Side-chain swaps in a nanobody against a rhodanese-like protein

The target is a rhodanese-like domain-containing protein from Bacillales, and the sequence used may be a single domain of it.

Target sequence: MEHQPLSVDNLVQKTKDKAPLVLLDVRDAEKFRTGSLQLDGVPLLHLPYAAMQEKNGLSELIANLPPEAQIVTVCTSGNKAEKAAALLREQGLTALSLNGGLTAWRKQNGEK

Starting nanobody: EVQLVESGGGLVQAGGSLRLSCVASGIGANLNFAAWYRQPPGNERDWVATIFRDDANYADSVKGRFTVSRDNAKNTLYLQMNSLEPEDTATYYCWDIKRYIWGQGTLVTVSS

Here is the predicted structure of the unmutated complex.
């Protein structure tokens, strides 16, 4: 439960819970420029998964997040986002991936 | 203690421009991870834009019209608003996402 990917419904519910929530799109820059998931009141950040794997690739992110931030990682289908969430958890951060990624989000929220 | 003070609001005619400022003060103040929100009269706050490092993201309703920038030497976040419309009328708030601190807001009124 603590590390299971979030459903789209669970993500929407989290936006209502007042918890500090941050979206992290982990796709490469080219894909990020085409558009990403947006939620009102939730900051959206971009950090490609390849950059997260570099030496000290997470240091600036960690330094600038709220102490209690919950991070939801996002990619196209969810697999890379789950790997990214695992890296973040190894650093002591609270991180979950969006199950089904942008594909699932768009299906449920009318972007086809 | 960090404090945020917005300024630059006022009355402007539709099609006009304004530049808002958000000055962060106090020990450790910076705006590396920050956002602009707005609250139209009688409504909830709406997300406008977020900046993290050199990356900015915008709500669809303001893309192409609004630009966020930051001057690190002055600890100041800016919102350049062009092609203003009456629906942009709102109190605009600056948010230091890292510290979870809001400013007091600055009122923008766009007359038709």
């Amino acid at each position: 439960m603590e590390h299971q990917p979030l459903s789209v419904d669970n993500l929407v519910q989290k936006t209502k819970d007042k918890a500090p929530l941050v979206l992290l799109d982990v796709r490469d820059a080219e894909k990020f420029r085409t558009g990403s998931l947006q939620l009102d009141g939730v900051p959206l950040l971009h950090l490609p998964y390849a950059a997260m794997q570099e030496k000290n690739g997470l240091s600036e992110l960690i330094a600038n997040l709220p102490p209690e931030a919950q991070i939801v990682t996002v990619c196209t289908s969810g697999n890379k986002a789950e790997k990214a969430a695992a890296l973040l958890r190894e650093q002591g951060l609270t991180a979950l991936s969006l199950n089904g990624g942008l594909t699932a989000w768009r299906k449920q929220n009318g972007e086809k | 203690e960090v404090q945020l003070v917005e300024s630059g609001g006022g009355l402007v005619q539709a099609g006009g421009s304004l530049r808002l400022s958000c000055v962060a003060s106090g020990i450790g103040a910076n705006l590396n991870f920050a956002a602009w929100y707005r609250q139209p009269p009688g409504n909830e706050r709406d997300w406008v834009a977020t900046i993290f490092r050199d990356d900015a993201n915008y709500a669809d309703s303001v893309k192409g019209r609004f630009t966020v920038s930051r001057d690190n030497a002055k600890n100041t976040l800016y919102l350049q608003m062009n092609s203003l419309e009456p629906e942009d009328t709102a109190t605009y708030y600056c948010w230091d996402i890292k510290r979870y601190i809001w400013g007091q807001g600055t009122l923008v009124t766009v007359s038709s």

The site runs across a target strand carrying Leu44 to His46, a helix spanning Glu60 to Asn64, and neighbouring loops that include Pro20, Gln38, Pro43 and Pro66. All structures and outcomes here come from comparing computer predictions of the interface, and none is measured. Each design is built on, and compared with, the best one so far, called the baseline. Swaps are always in the binder, and numbering is sequential along each chain, with no antibody scheme applied.

1. Q: What does p.Lys98Leu do in CDR3? A: Computed binding goes down, and the swap is dropped. Binder Lys98 lies against target Ala63 and Asn64 and hydrogen-bonds to the Ala63 backbone. With leucine, the model finds no reliable placement for the binder. The end of this helix may favor a side chain that can donate a hydrogen bond.

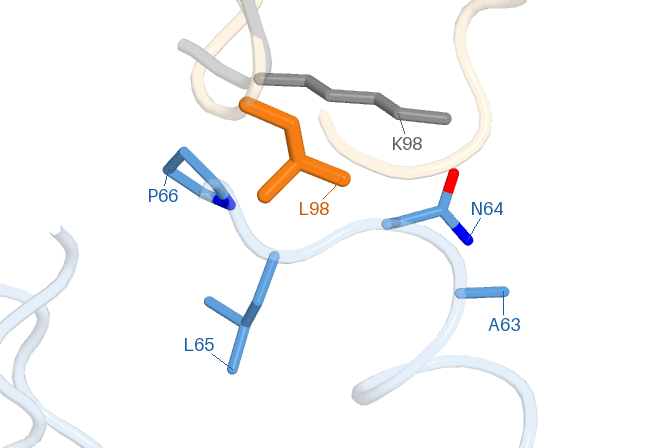
The p.Lys98Leu swap, with the old side chain gray, the new one orange, and target Ala63 to Pro66 blue. In every panel, a dashed line is a polar contact in that particular model; the discussion ignores those that don't recur across predictions.

2. Q: How does p.Phe33Tyr fare in CDR1? A: It ranks lower, so phenylalanine stays. Binder Phe33 sits among target Val22, Pro43, Leu45 and Asn64. The tyrosine design has no trustworthy pose, but its added hydroxyl plausibly fits poorly in this largely nonpolar patch.

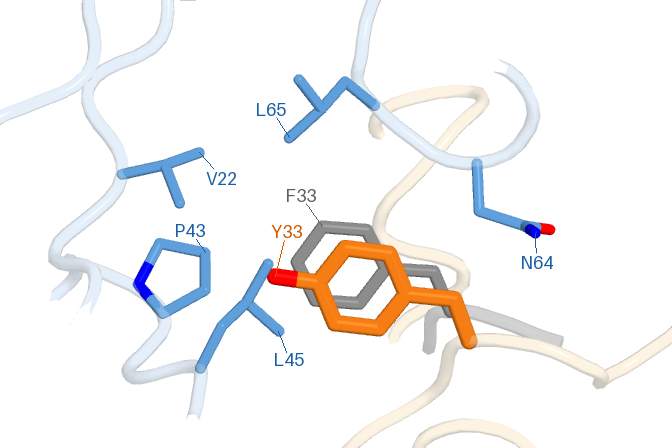
The p.Phe33Tyr swap among target Val22, Pro43, Leu45 and Asn64.

3. Q: What follows from p.Asn30Lys in CDR1? A: The prediction is about level, and the baseline stands. Binder Asn30 only grazes target Asn64, and lysine finds no lasting partner. Binder Tyr37 loses its hydrogen bond to the target Gly41 backbone, at no evident net cost.

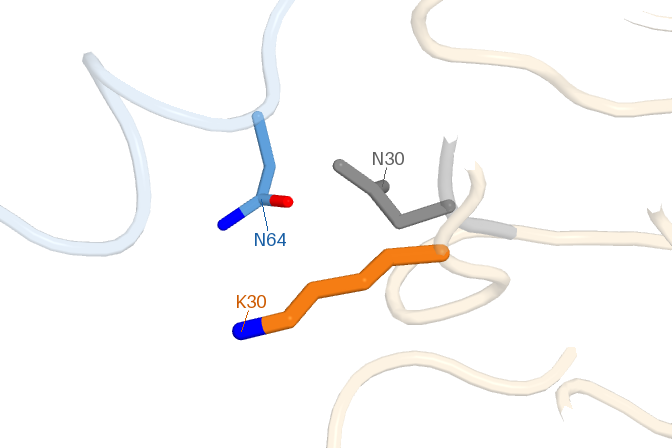
The p.Asn30Lys swap near target Asn64.

4. Q: What about p.Asn32Asp, also in CDR1? A: It is predicted to impair binding and is set aside. Binder Asn32 makes only light contact with target Asn64, and the aspartate design cannot be placed with confidence. So faint a contact explains little, though bringing a negative charge to the interface may be costly.

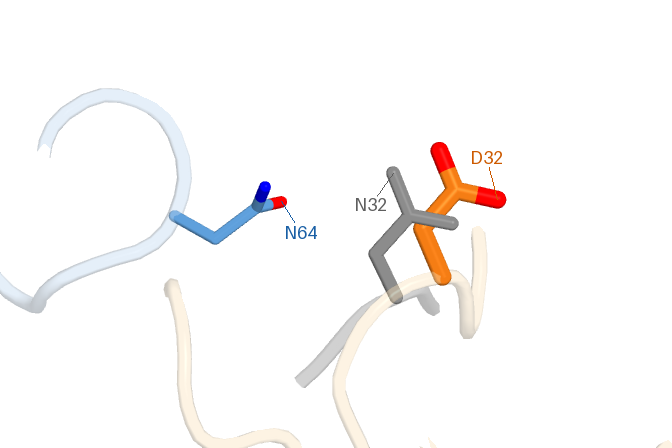
The p.Asn32Asp swap beside target Asn64.

5. Q: How does p.Arg53Asn + p.Asn57Leu perform in CDR2? A: The pair comes out behind and is not kept. Binder Arg53 forms a salt bridge with target Glu60, while binder Asn57 touches target Leu44 and hydrogen-bonds to its backbone. The swaps remove a charge and a polar amide, but the new pose is uncertain and neither can be blamed alone.

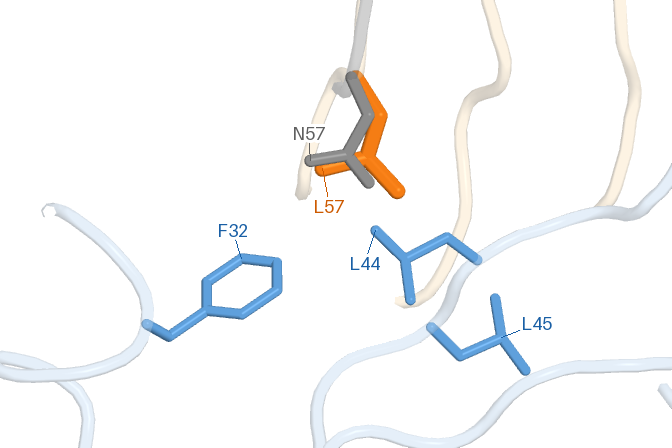
The p.Asn57Leu swap with target Phe32, Leu44 and Leu45.

6. Q: What is the effect of p.Tyr58Lys in CDR2? A: Computed binding holds about steady, and tyrosine is retained. Binder Tyr58 hydrogen-bonds through its backbone to target Gln38, which lysine merely brushes. The aromatic ring itself seems to contribute little.

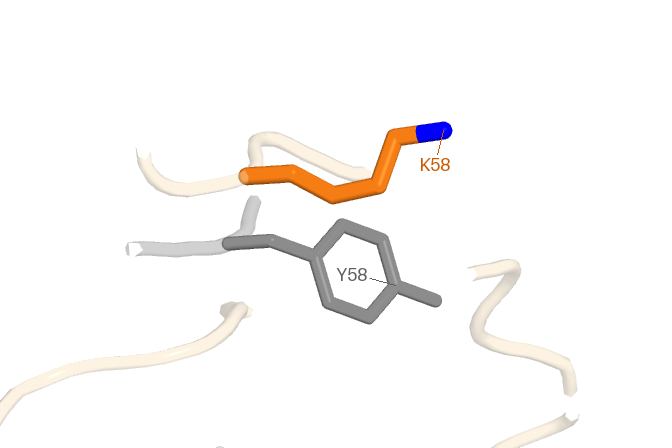
The p.Tyr58Lys swap, with no target residue near enough to draw.

7. Q: Where does p.Asp55Ser + p.Ile97Leu rank? A: Lower than the baseline, which is unchanged. Binder Asp55 in CDR2 scarcely reaches target His46, whereas binder Ile97 in CDR3 rests on target Pro43 and Pro66. Leucine's different branching might fit those rings less well, but no dependable pose emerges and the swaps are not separated.

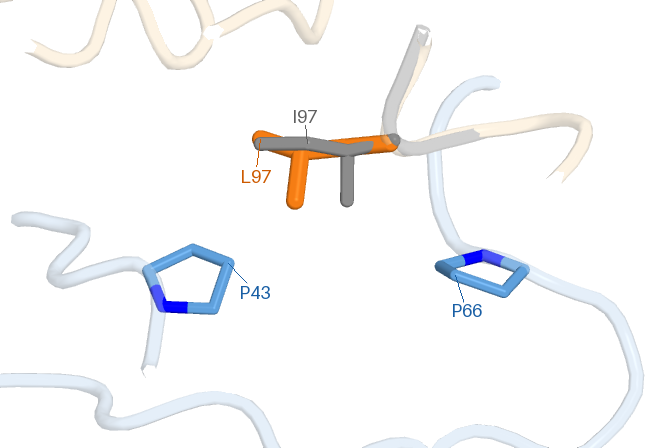
The p.Ile97Leu swap against target Pro43 and Pro66.

8. Q: What happens with p.Arg53Leu + p.Lys98Arg? A: Computed binding goes up, and both swaps enter the baseline. Binder Leu53 still contacts target Glu60, without the salt bridge. Binder Arg98 stays against target Asn64 but hydrogen-bonds to the backbone of Leu65 instead of Ala63, and binder Ile97 loses touch with target Pro66. Arginine's longer reach may suit the exposed backbone here, although either swap could account for the gain.

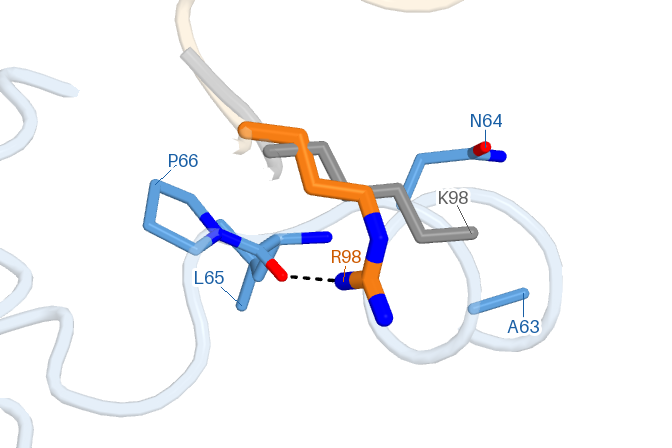
The p.Lys98Arg swap beside target Ala63 to Pro66.

9. Q: How does the model respond to p.Arg98Glu? A: The design ranks far lower, so arginine stays. Binder Arg98 contacts target Asn64 and bonds to the Leu65 backbone, while the glutamate design has no convincing pose. A carboxylate cannot donate that bond and is probably repelled by backbone carbonyl oxygens at the helix end.

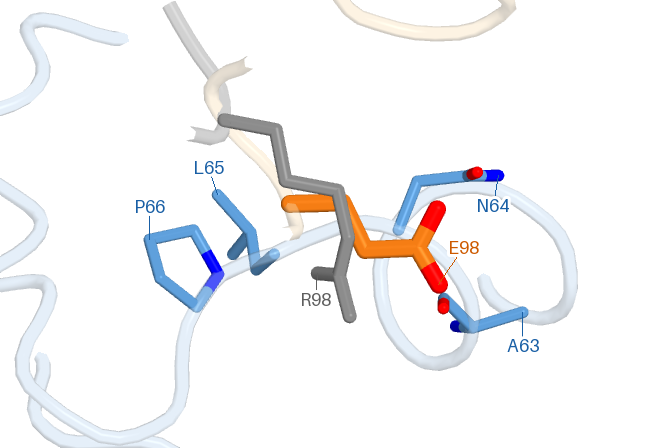
The p.Arg98Glu swap near target Ala63 to Pro66.

10. Q: What comes of p.Asn57Gln + p.Arg98Lys? A: It roughly ties with the baseline and is not adopted. Binder Asn57 now lies against target Phe32, and glutamine does likewise. Binder Lys98 keeps the contact with target Asn64 and moves the backbone hydrogen bond from Leu65 back to Ala63. Either positive side chain appears workable in this setting.

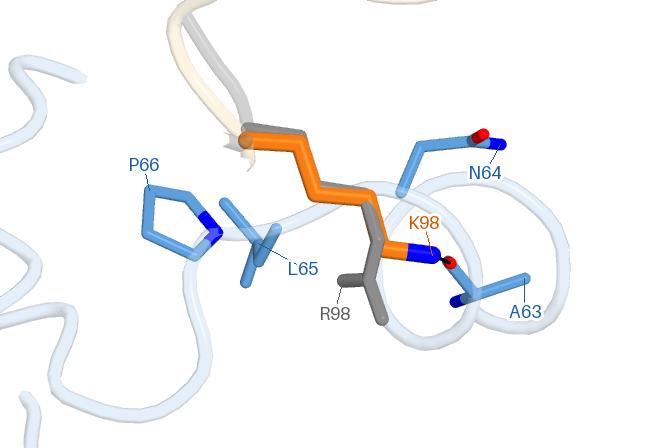
The p.Arg98Lys swap alongside target Ala63 to Pro66.

11. Q: How does p.Phe52His + p.Tyr100Leu compare? A: It is much less likely to bind, by the model, and is discarded. Binder Phe52 in CDR2 spans target Leu45, Glu60, Leu61 and Asn64, and binder Tyr100 in CDR3 covers target Pro20 and Pro66. The new design cannot be positioned reliably. Polar histidine may sit badly between two leucines, though the other swap could also contribute.

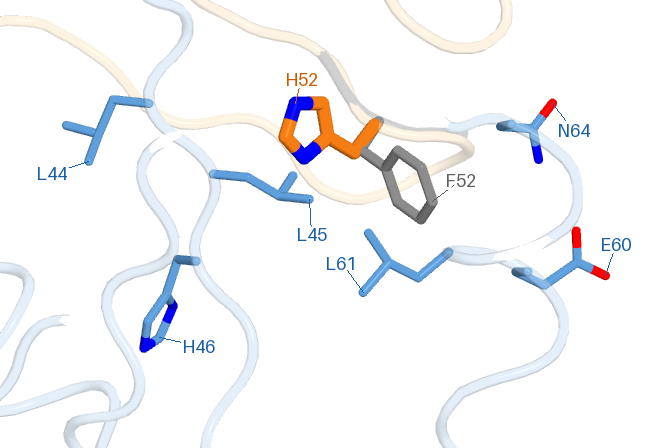
The p.Phe52His swap amid target Leu45, Glu60, Leu61 and Asn64.

12. Q: What does p.Asp55Gln + p.Asn57Gln do? A: The pair comes out ahead and is carried forward. Binder Asp55 has no stable contact, but Gln55 lies against target His46 and hydrogen-bonds to its backbone. Binder Gln57 touches target Leu44 as well as Phe32. Elsewhere, binder Arg98 gains a bond to the target Ala63 backbone, and binder Tyr100 leaves target Pro20. The longer side chains seem to reach the strand more easily.

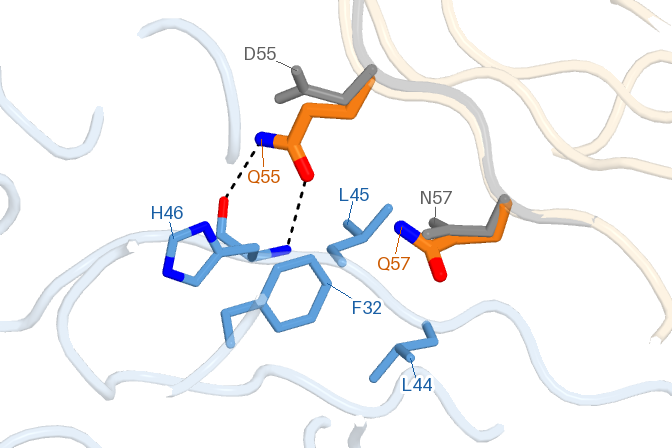
The p.Asp55Gln + p.Asn57Gln swaps with target Phe32 and Leu44 to His46.

13. Q: What about p.Tyr100Arg? A: It is predicted to improve binding and joins the baseline. Binder Tyr100 rests on target Pro66, whereas arginine only skims target Pro20 and Glu68, and binder Ile97 regains Pro66. That restored packing, or attraction to the acidic Glu68, may help, as arginine's own contacts are too light to explain much.

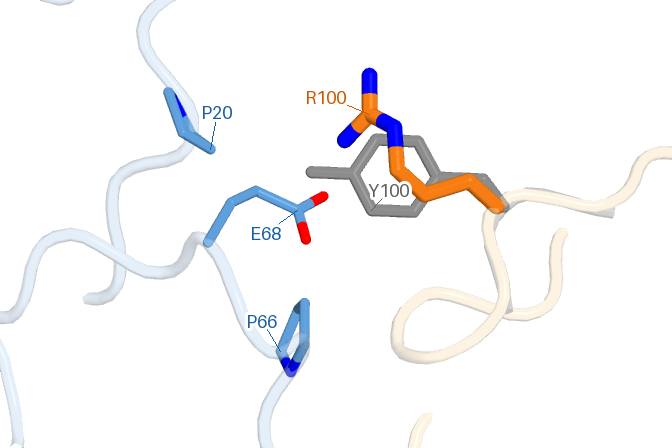
The p.Tyr100Arg swap near target Pro20, Pro66 and Glu68.

14. Q: How does p.Gln55Asn + p.Arg98Lys fare? A: Computed binding goes down sharply, and neither swap is kept. Binder Asn55 loses glutamine's hold on target His46, and binder Lys98 gives up target Leu65 for a bond to the Ala63 backbone. Binder Ile97 slips off target Pro66, while binder Lys63 gains a hydrogen bond to target Gln38. Since lysine is tolerated in design 10, the shorter amide at 55 is the likelier cause, though it is not tested alone.

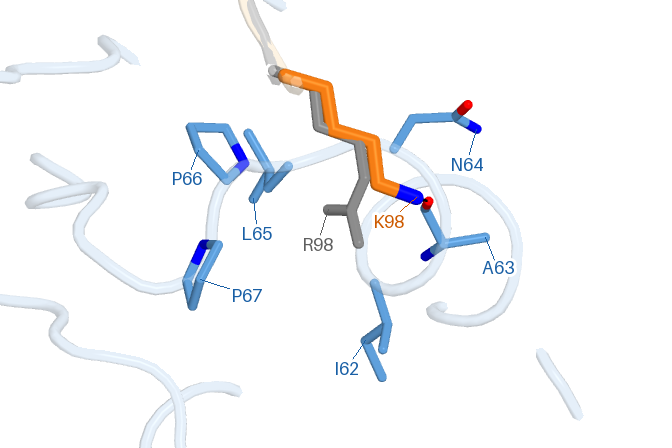
The p.Arg98Lys swap beside target Ile62 to Pro67.

15. Q: What results from p.Phe52Asn + p.Leu53Phe? A: The design comes out far behind, leaving the baseline in place. Binder Phe52 nestles against target Leu45, Leu61 and Asn64, and binder Leu53 against target Glu60. No credible pose replaces this arrangement. Both designs that put a polar residue at 52 fall steeply, suggesting a need for the nonpolar ring, but each includes a second swap.

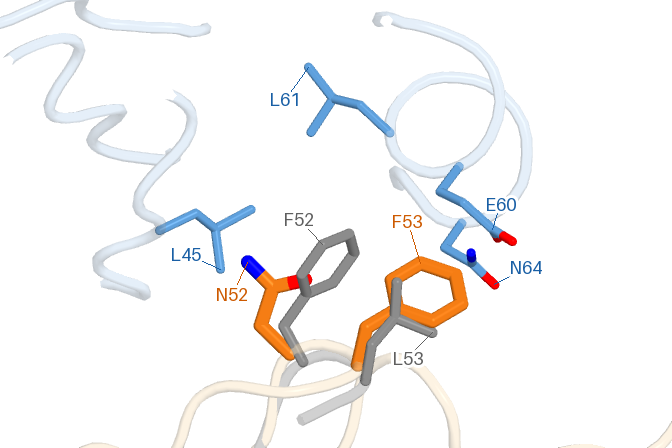
The p.Phe52Asn + p.Leu53Phe swaps with target Leu45, Glu60, Leu61 and Asn64.

16. Q: Where does p.Gln55Ala rank? A: Far lower, so glutamine remains. Alanine keeps neither the packing on target His46 nor the bond to its backbone. Binder Gln57 also loses its hydrogen bond to the target Leu44 backbone while picking up contact with Phe32. This single swap isolates binder Gln55, which appears to anchor CDR2 along the strand.

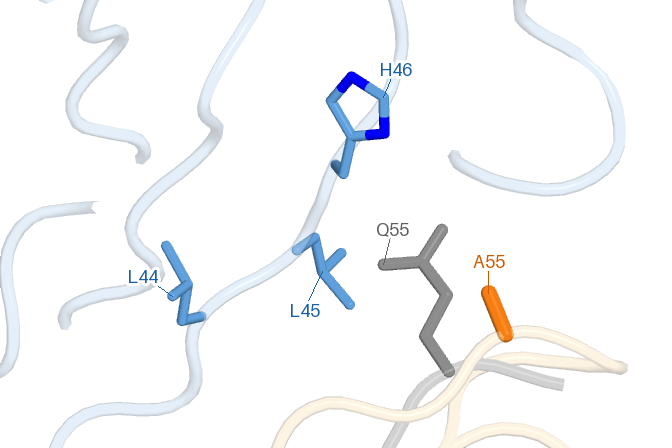
The p.Gln55Ala swap next to target Leu44, Leu45 and His46.

17. Q: What does p.Asn32Asp do on the present baseline? A: It is predicted to impair binding severely and is rejected. Binder Asn32 now presses against target Asn64 and hydrogen-bonds to it, and the aspartate design has no reliable pose. Aspartate is similar in shape but charged and lacks the amide donor, which may matter more now that the contact is closer.

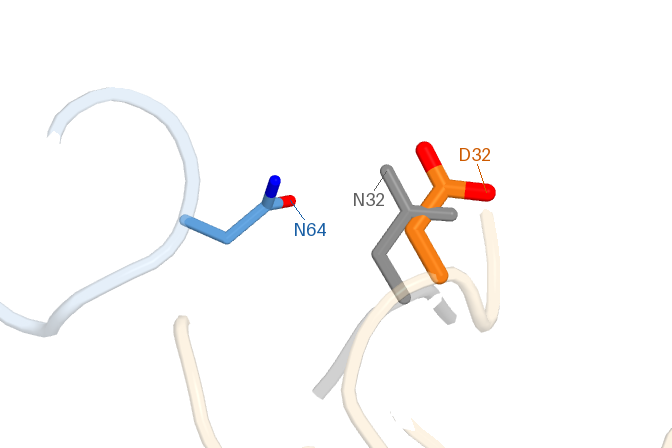
The p.Asn32Asp swap with target Asn64.

18. Q: What is the effect of p.Arg98Ala? A: The design is less likely to bind, by the model, and arginine is kept. Binder Arg98 lies along target Asn64 and Leu65 and bonds to the Leu65 backbone, while alanine only just reaches Asn64, Pro66 and Pro67. As with leucine and glutamate, the missing side-chain donor is a plausible reason.

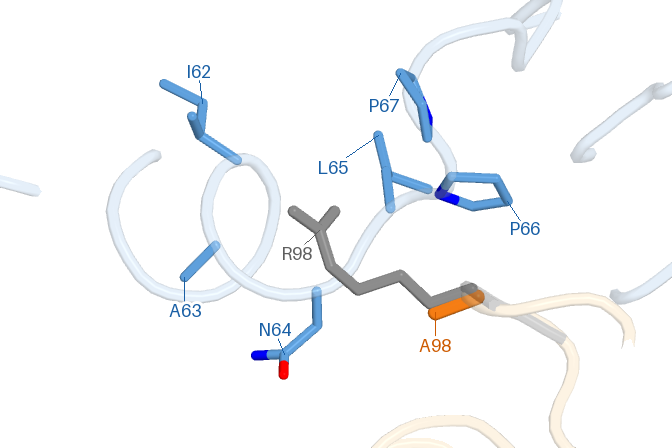
The p.Arg98Ala swap near target Ile62 to Pro67.

The best overall is design 13, which ranks far higher than the start and has a confidently predicted interface. It carries p.Arg53Leu + p.Asp55Gln + p.Asn57Gln + p.Lys98Arg + p.Tyr100Arg.

Final nanobody: EVQLVESGGGLVQAGGSLRLSCVASGIGANLNFAAWYRQPPGNERDWVATIFLDQAQYADSVKGRFTVSRDNAKNTLYLQMNSLEPEDTATYYCWDIRRRIWGQGTLVTVSS

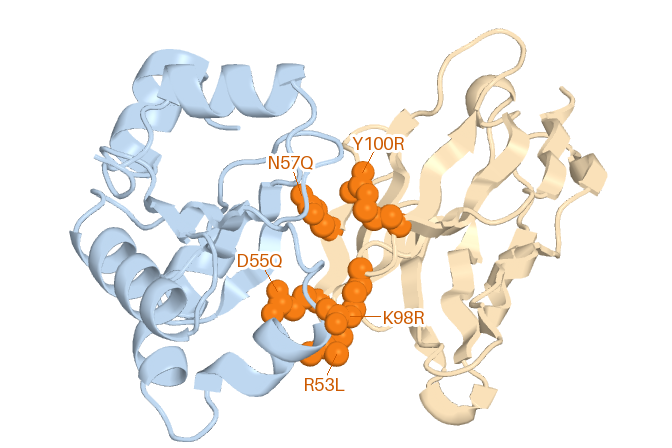
The final complex, with the target pale blue, the binder pale orange, and side chains that differ from the start as orange spheres.

The predictions favor a nonpolar centre bordered by hydrogen bonds, several of them to the target's backbone. Binder Phe33 covers target Val22, Pro43, Leu45, Leu65 and Pro66, binder Phe52 meets target Leu45 and Leu61, and binder Ile97 rests on target Pro43 and Pro66. At the border, the model favors glutamine at binder 55 to reach the target His46 backbone, asparagine at 32 for target Asn64, and a long, positive donor at 98, with arginine reaching the target Leu65 backbone. Arginine is preferred to tyrosine at binder 100. Binder Leu53 and Gln57 fit, though neither is tested alone, and positions 30 and 58 tolerate lysine.

The predictions argue against acidic residues at binder 32 or 98, a nonpolar residue at 98, tyrosine at 33 and a shortened side chain at 55. On the weaker evidence of paired swaps, they also disfavor polar replacements for binder Phe52.